# A minibinder against the catalytic subunit of molybdopterin synthase

The binder covers an exposed strand and the neighbouring helices of the molybdopterin synthase catalytic subunit from an Acidobacteriota bacterium. Its first strand pairs with the target's strand, while its two helices lie against the helix near the target's N terminus. All structures and binding effects here are computed predictions, not experimental findings.

Target sequence: MPTQELARALKTPGDGALVVFEGIVRNHSGGRRTLYLDYQAYESMAVRKMREVGDWVREHYPIAAIGMIHRLGRLEIGETSVAILVTSAHRHAALEACHEAINRLKRLVPIWKKEYFEDGGVWAEGSTLGEEAKGFAAEPGRKFEAEIAGRAGIRELTD

Starting binder, 64 residues: MTKKEELEKIKEEYDNGEISTKEYIKKLAEFYIKRNGMHKLLIVLHNGDEGDIEIESYKKKEKQ

Backbone model:
């Protein structure tokens, strides 16, 4: 993660605060021991949504700069999956903006993880928008039965 | 060149004003993906003077 290098590029002499959030891969989840994670995304939409999160946060909080980094692919225990950096004149705005940014990123950005457990199980989790996108991708030929036909007496007829 | 030396060269280019912030961030992302075994990075940066910087995944999809 280029976190320190990005922090150095964002800071200015006018800043009195830098807040960094890192999401770190834990060795367990839901009582099960985790081997590794695999992060996936609808990449062009993910970047667009990350931009929207940053725009919103800069408009609503008196901060100077914000940066967001997310890894994709396989991550090992103890590795950083996501970083958010916020610079500001004062700590209160930076802390609040960072908290809002990570919450919005998790809800709105189509990034999801697969968690591989020591017992051989696999679990997938993602944002609401990411779950919707993954759902469509998983069922590319999905059809809606738009009409229960006017055939006599049959209401379950489709196609 | 070692990966430590390569990273320091990128930092020096930025510090000396030889590359923009946007180019610096792009070189950093490429370095971390190529040299440090990261698969892909998504980076979005909002700063005042240089505008917004977006850096998409650098790991190419398989050739068609």
């Amino acid at each position: 993660m280029p976190t320190q290098e990005l922090a150095r590029a964002l800071k200015t002499p006018g800043d009195g605060a830098l807040v960094v959030f890192e999401g770190i891969v834990r060795n367990h989840s839901g009582g099960r021991r985790t081997l590794y994670l695999d992060y996936q995304a609808y990449e062009s939409m993910a970047v667009r949504k990350m931009r929207e999160v940053g725009d919103w946060v800069r408009e609503h909080y008196p901060i100077a700069a914000i940066g967001m980094i997310h890894r994709l692919g396989r991550l090992e225990i103890g590795e950083t999956s996501v970083a958010i950096l916020v610079t500001s004149a004062h700590r209160h705005a930076a802390l609040e903006a960072c908290h809002e940014a990570i919450n919005r990123l998790k809800r709105l950005v189509p990034i999801w993880k697969k968690e591989y457990f020591e017992d051989g199980g696999v679990w997938a989790e993602g944002s609401t928008l990411g779950e919707e996108a993954k759902g469509f991708a998983a069922e590319p030929g999905r059809k809606f039965e738009a009409e229960i036909a006017g055939r006599a007496g049959i209401r379950e007829l489709t196609d | 060149m070692t990966k430590k030396e390569e990273l320091e060269k990128i930092k020096e280019e930025y510090d000396n004003g030889e590359i923009s912030t946007k180019e610096y961030i792009k070189k950093l992302a490429e370095f971390y993906i190529k040299r440090n075994g990261m698969h892909k990075l998504l980076i979005v940066l909002h700063n005042g003077d240089e505008g917004d910087i977006e850096i998409e995944s650098y790991k190419k999809k398989e050739k068609q």

Each round changes the running best and is compared with it. Substituted residues always belong to the binder, and the residues they touch belong to the target.

## The paired strand and its flanks

How would you rate F31V with L42F for affinity: positive, negative or null? F31, in the second helix, has no lasting target contact, while L42, in the first strand, rests against V47, M50 and L72. Null, most likely, so the starting design stays. V31 remains off the target, and F42 keeps leucine's contacts and adds E43. The site seems to accept a ring without rewarding it.

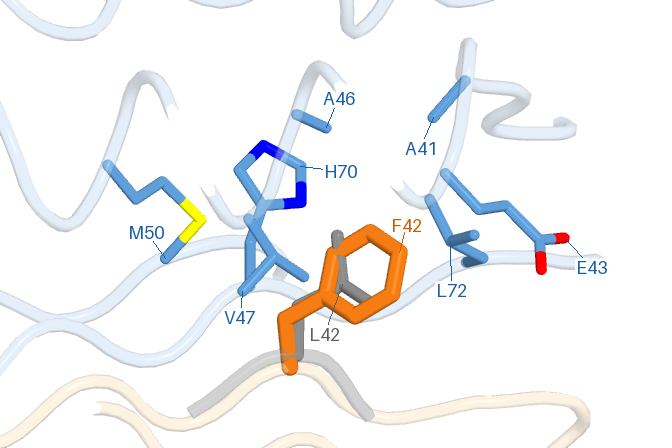
L42F near target V47, M50 and L72, with the old side chain gray, the new one orange and target residues blue. Dashes in these pictures mark polar contacts in a single prediction; a bond that most other predictions lack is treated as absent in the text.

With H39D and H46N, is binding tightened or loosened? H39, in the loop before the strand, touches G73. H46 hydrogen-bonds to D55 and the R51 backbone and lies against G54, R58 and I66. Tightened, the prediction says, and both carry forward. D39 adds a hydrogen bond to the R74 backbone. The smaller N46 lets go of R51 and R58 but keeps the D55 bond. Either substitution could be responsible.

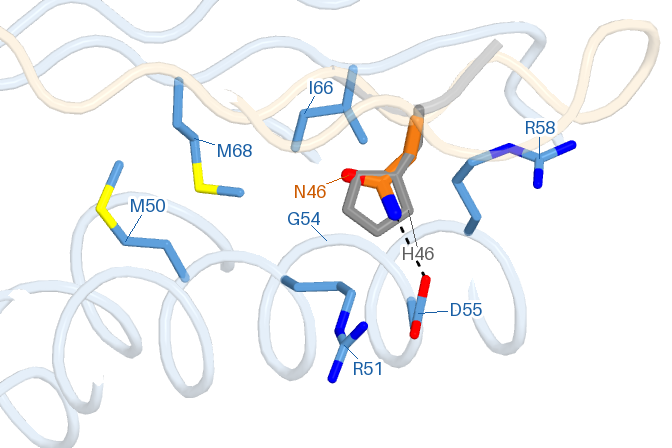
H46N with target R51, G54, D55, R58 and I66.

## The helical face and the strand's far end

Does Y32F leave affinity intact? Y32, in the second helix, covers M1, P2 and E5 and hydrogen-bonds to E5. Yes, predicted affinity is intact, and the running best stands. Phenylalanine loses the hydrogen bond but covers the same residues, suggesting that the hydroxyl adds little.

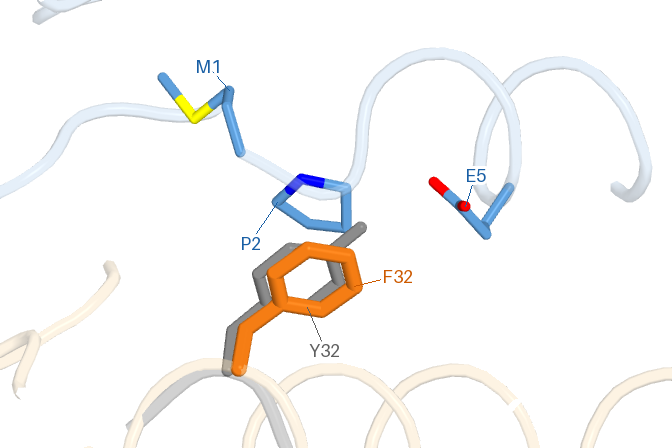
Y32F with target M1, P2 and E5.

Would passing over Y24I with N46D mean missing a better binder? Y24, in the second helix, lies against E5 and A9 and bonds to the E5 backbone. N46 touches G54 and I66 and bonds to D55. No, predicted binding declines sharply. I24 falls out of contact. D46 forms a salt bridge with R58 but puts a negative charge beside D55. Both the lost ring and the repulsion may contribute.

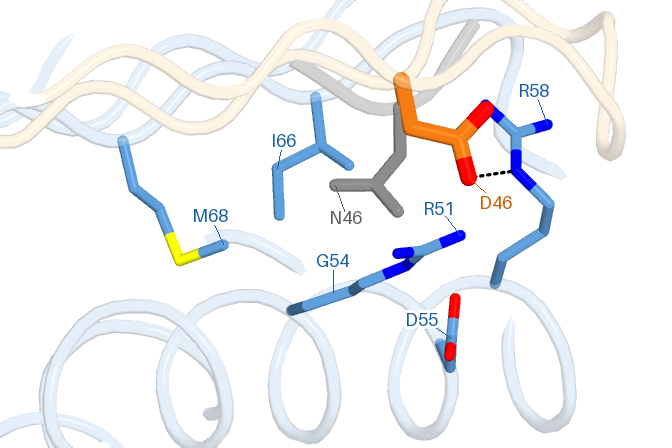
N46D with target D55, R58 and I66.

Is Y24R, which replaces that same ring over E5 and A9, positive, negative or null for affinity? Negative, in the prediction. Arginine finds no stable partner, even with the target's acidic E5 nearby. The binder's first helix also loses contacts, including the salt bridge from its D15 to the target's R8. The tyrosine probably helps seat the helical face.

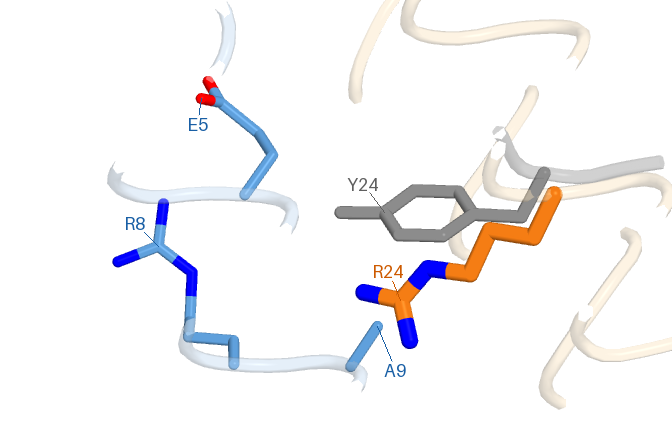
Y24R with target E5, R8 and A9.

Do N46W and S57Y tighten or loosen binding? N46 holds its bond to D55, and S57, in the second strand, has no regular partner. They loosen it, by the look of the model. W46 keeps the D55 bond and spreads onto R51, R58 and M68, while Y57 reaches E43 and V47. The binder's D39 loses its bond to the target's R74. The added contact evidently does not pay, though neither substitution can be singled out.

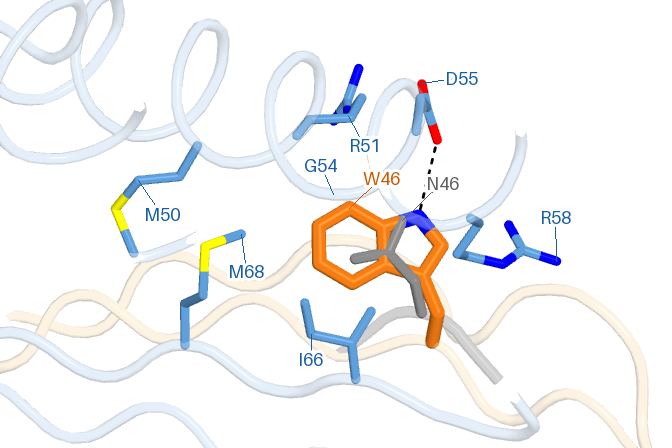
N46W with target R51, D55, R58 and M68.

## The second strand and the helices

Does affinity survive E54Q unchanged? The binder's E54, in the second strand, touches V47 and forms a salt bridge with R51. Yes, predicted affinity holds, and the running best stays. Glutamine lies against both residues without the charge, so this salt bridge appears dispensable.

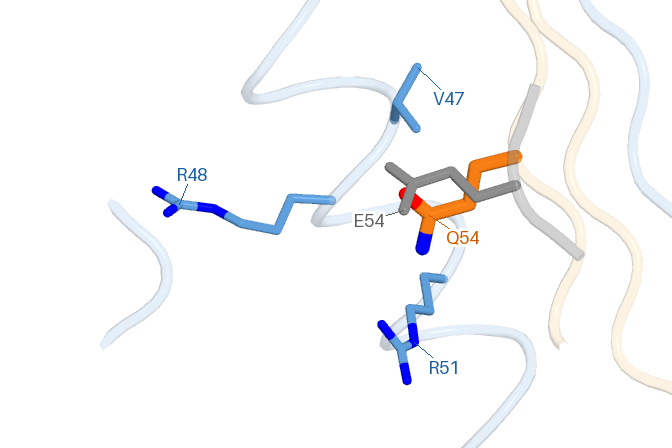
E54Q with target V47, R48 and R51.

If we set aside D15W with L28H, do we lose a better binder? D15, in the first helix, pairs with R8, and L28, in the second, leans on E5. No, binding is predicted to decline. W15 makes no lasting contact, and H28 still touches E5. The binder's Y14 loses the target's A9, and its Y24 loses the bond to the E5 backbone. The pair may unsettle the helices.

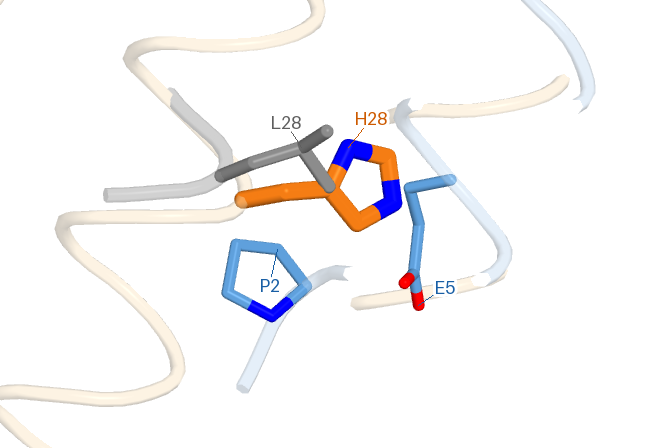
L28H with target P2 and E5.

## Along the paired strand

How does V44E rate for affinity? V44 sits against M50 and R51, and its backbone pairs with M68. Negative, most likely. Glutamate keeps these contacts and adds side-chain contact with M68, but forms no salt bridge with R51. An unpaired charge among methionines is probably costly, and valine also favors strand structure more than glutamate does.

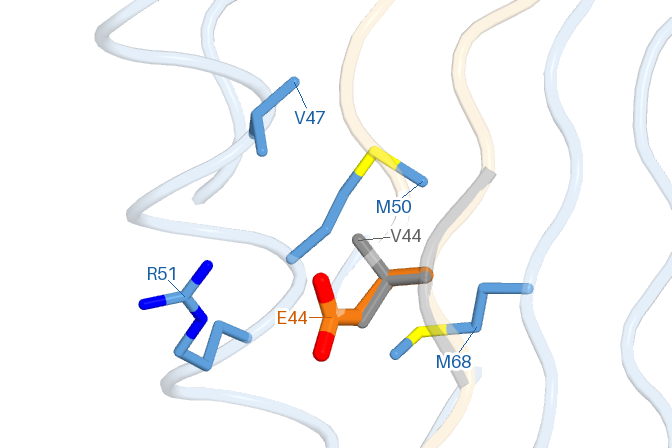
V44E with target M50, R51 and M68.

With D15W and K40I, is binding tightened or loosened? D15 pairs with R8. K40, at the start of the strand, forms a salt bridge with E43 and meets L72 through side chain and backbone. Seemingly neither in the model, so the running best stays. W15 again has no partner, and I40 shifts to I69 and R71, losing the backbone bond. Both salt bridges go at no net cost. This casts suspicion on L28H in the earlier pair, although I40 could be masking a loss.

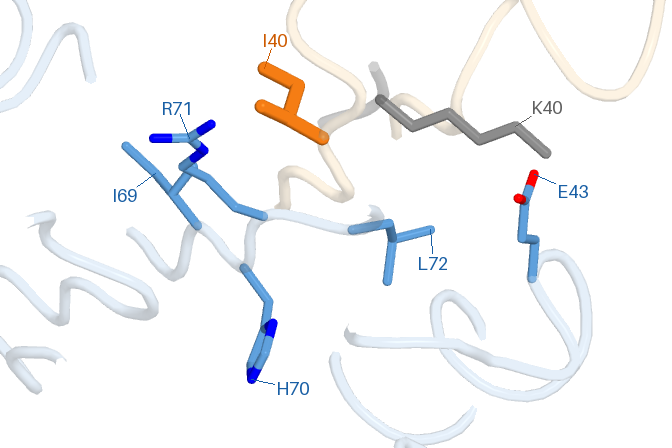
K40I with target E43, I69, R71 and L72.

Does L41F leave affinity intact? L41 lies between P2 and R71, where the target's N terminus meets its strand. No, predicted affinity drops. Phenylalanine keeps both neighbours and adds I69, so the contacts do not explain the loss. The rigid ring may fit less comfortably.

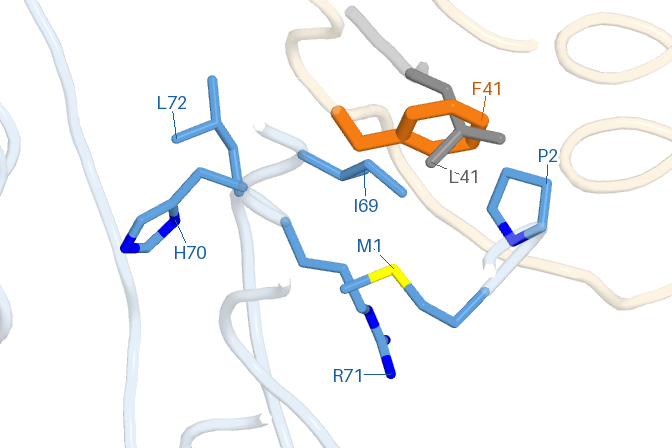
L41F with target P2, I69 and R71.

Would skipping D15E with N46G cost us a better binder? D15 pairs with R8, while N46 touches G54 and I66 and bonds to D55. No, modelled binding weakens. E15 preserves the salt bridge, but G46 keeps only its backbone bond to I66. The missing side chain and glycine's flexibility are plausible causes, though this round does not isolate them.

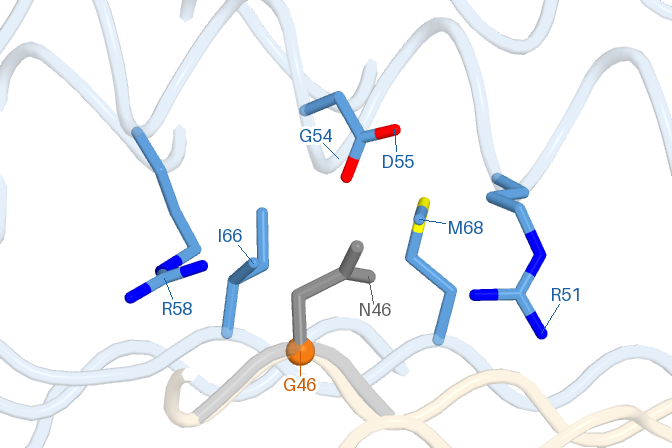
N46G with target G54, D55 and I66.

## The edges of the binder's sheet

Would you call E56S positive, negative or null for affinity? E56, in the second strand, rests on V47. Null, by the prediction, and the running best is unchanged. Serine no longer reaches the target, so this peripheral contact seems to matter little.

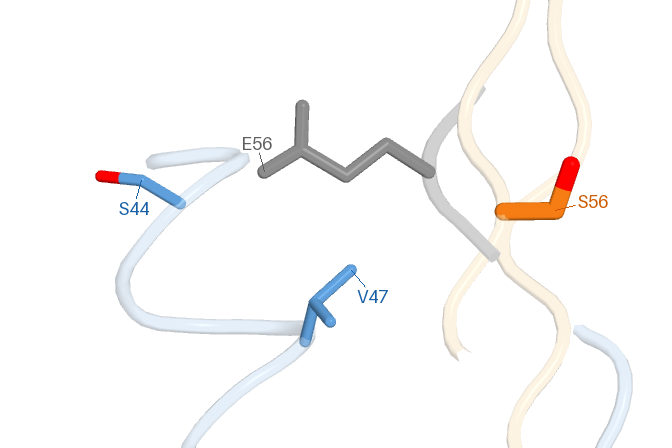
E56S with target S44 and V47.

Does N46Y, replacing the small amide that bonds to D55, tighten or loosen binding? It loosens predicted binding. Tyrosine keeps the D55 bond and adds contact with R51 and R58, yet the binder's L42 and E54 both lose the target's V47. As perhaps with tryptophan, bulk here may shift the strand at the expense of contacts elsewhere.

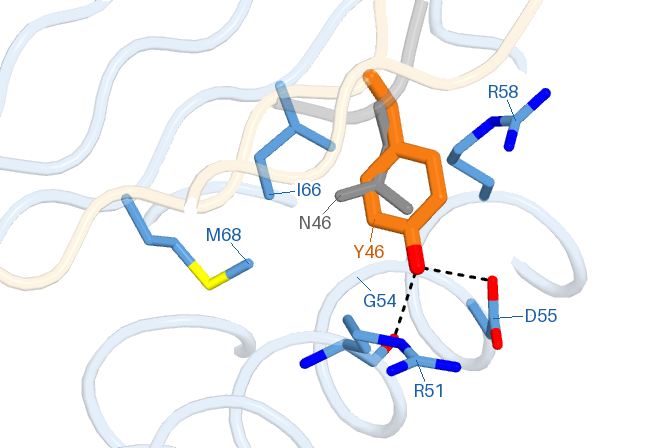
N46Y with target R51, D55, R58 and I66.

Is affinity the same after K40G, which removes the side chain that meets E43 and L72? No, predicted affinity increases, and G40 joins the running best. Only the backbone bond to L72 remains, so the contacts offer no direct explanation. Glycine may let the strand's entrance bend more easily while keeping the pairing that isoleucine lost.

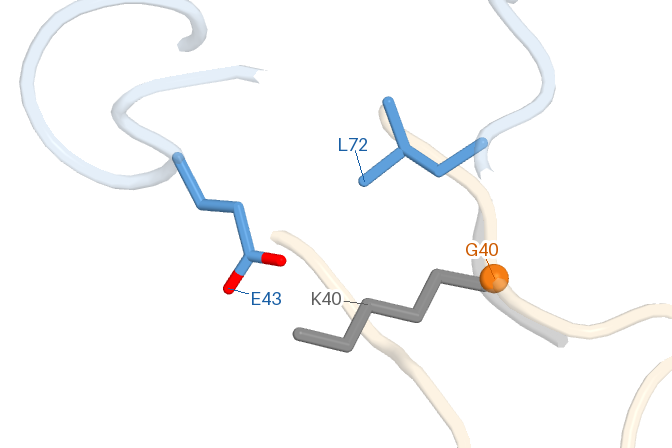
K40G with target E43 and L72.

## The nonpolar contacts around the strand

Would discarding Y14M with L41Q mean missing a better binder? Y14, in the first helix, covers A9, and L41 touches P2 and R71. No, predicted binding falls steeply. The binder no longer settles into a reliable position, so its new contacts cannot be read. A polar group in place of the tucked-in leucine could be responsible, as could the loss of the ring.

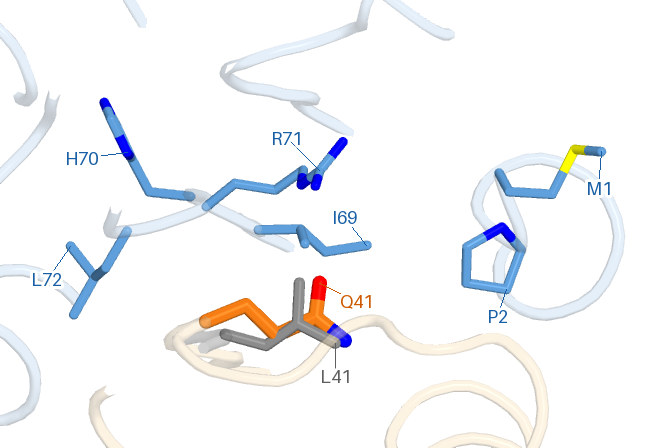
L41Q with target P2, I69 and R71.

How do I33V and L42M rate together for affinity? I33, in the second helix, makes no regular target contact, and L42 now touches E43, M50, L72 and I111. Positive, the model suggests, and both carry forward. V33 stays off the target. M42 gives up E43, adds A46 and V47, and keeps the rest. Nearby, the binder's L41, I43 and V44 gain the target's I69, L6 and M68, respectively. Flexible methionine may fit this hollow better than leucine or phenylalanine, but V33 could also contribute.

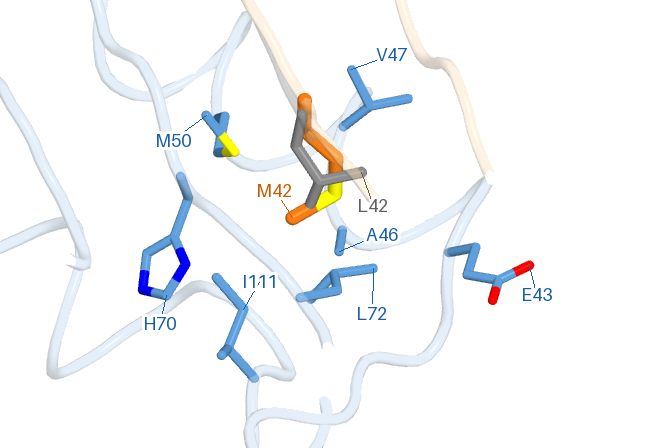
L42M with target A46, V47, M50, L72 and I111.

With L41M and N46L, is binding tightened or loosened? L41 now touches P2, I69 and R71, while N46 bonds to D55 and rests against R58. Loosened, in the prediction. M41 keeps only P2. L46 touches more of the target's helix but cannot hydrogen-bond to D55. Either loss could account for the decline.

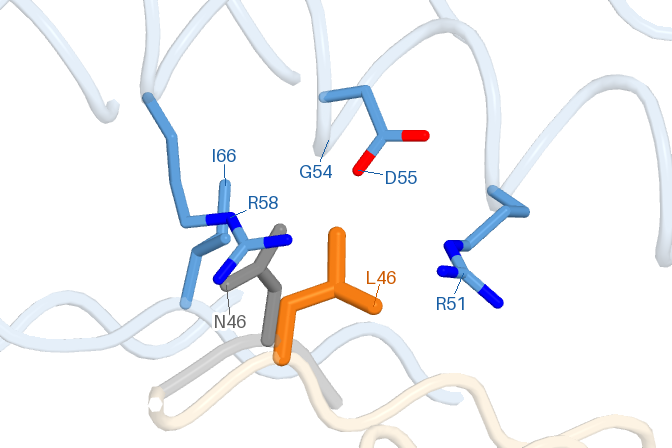
N46L with target R51, D55, R58 and I66.

## What this target wants

The best design overall carries I33V, H39D, K40G, L42M and H46N. It is predicted to bind far better than the start, with a confidently modelled interface.

Final binder: MTKKEELEKIKEEYDNGEISTKEYIKKLAEFYVKRNGMDGLMIVLNNGDEGDIEIESYKKKEKQ

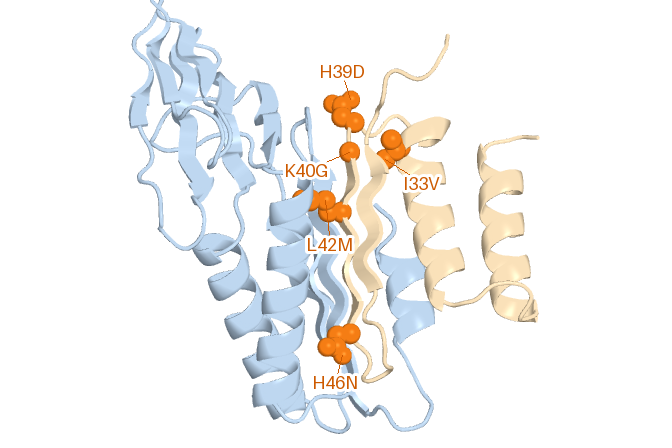
The final complex, with the target pale blue, the binder pale orange and the side chains that differ from the start as orange spheres.

The predictions favor a strand whose positions 40, 42, 44 and 46 pair through their backbones with the target's L72, H70, M68 and I66. Along the binder, they favor glycine at 40, leucine at 41, methionine at 42 and valine at 44. Position 46 does best with a small, neutral hydrogen-bond partner for the target's D55, and aspartate at 39 can reach the target's R74 backbone. The methionine, asparagine and aspartate each arrived with another substitution, so their individual credit is uncertain.

On the helical face, the predictions favor keeping the binder's Y24 over the target's E5 and A9 and, less certainly, its Y14 and L28. Either tyrosine or phenylalanine serves at binder position 32. The salt bridges from binder positions 15, 40 and 54 appear expendable.

The models disfavor arginine at binder position 24, phenylalanine at 41, glutamate at 44 and tyrosine at 46. Designs with glutamine or methionine at 41, or with aspartate, glycine, leucine or tryptophan at 46, also fare worse, though only in paired substitutions. On this surface, touching more of the target is a poor guide to predicted affinity.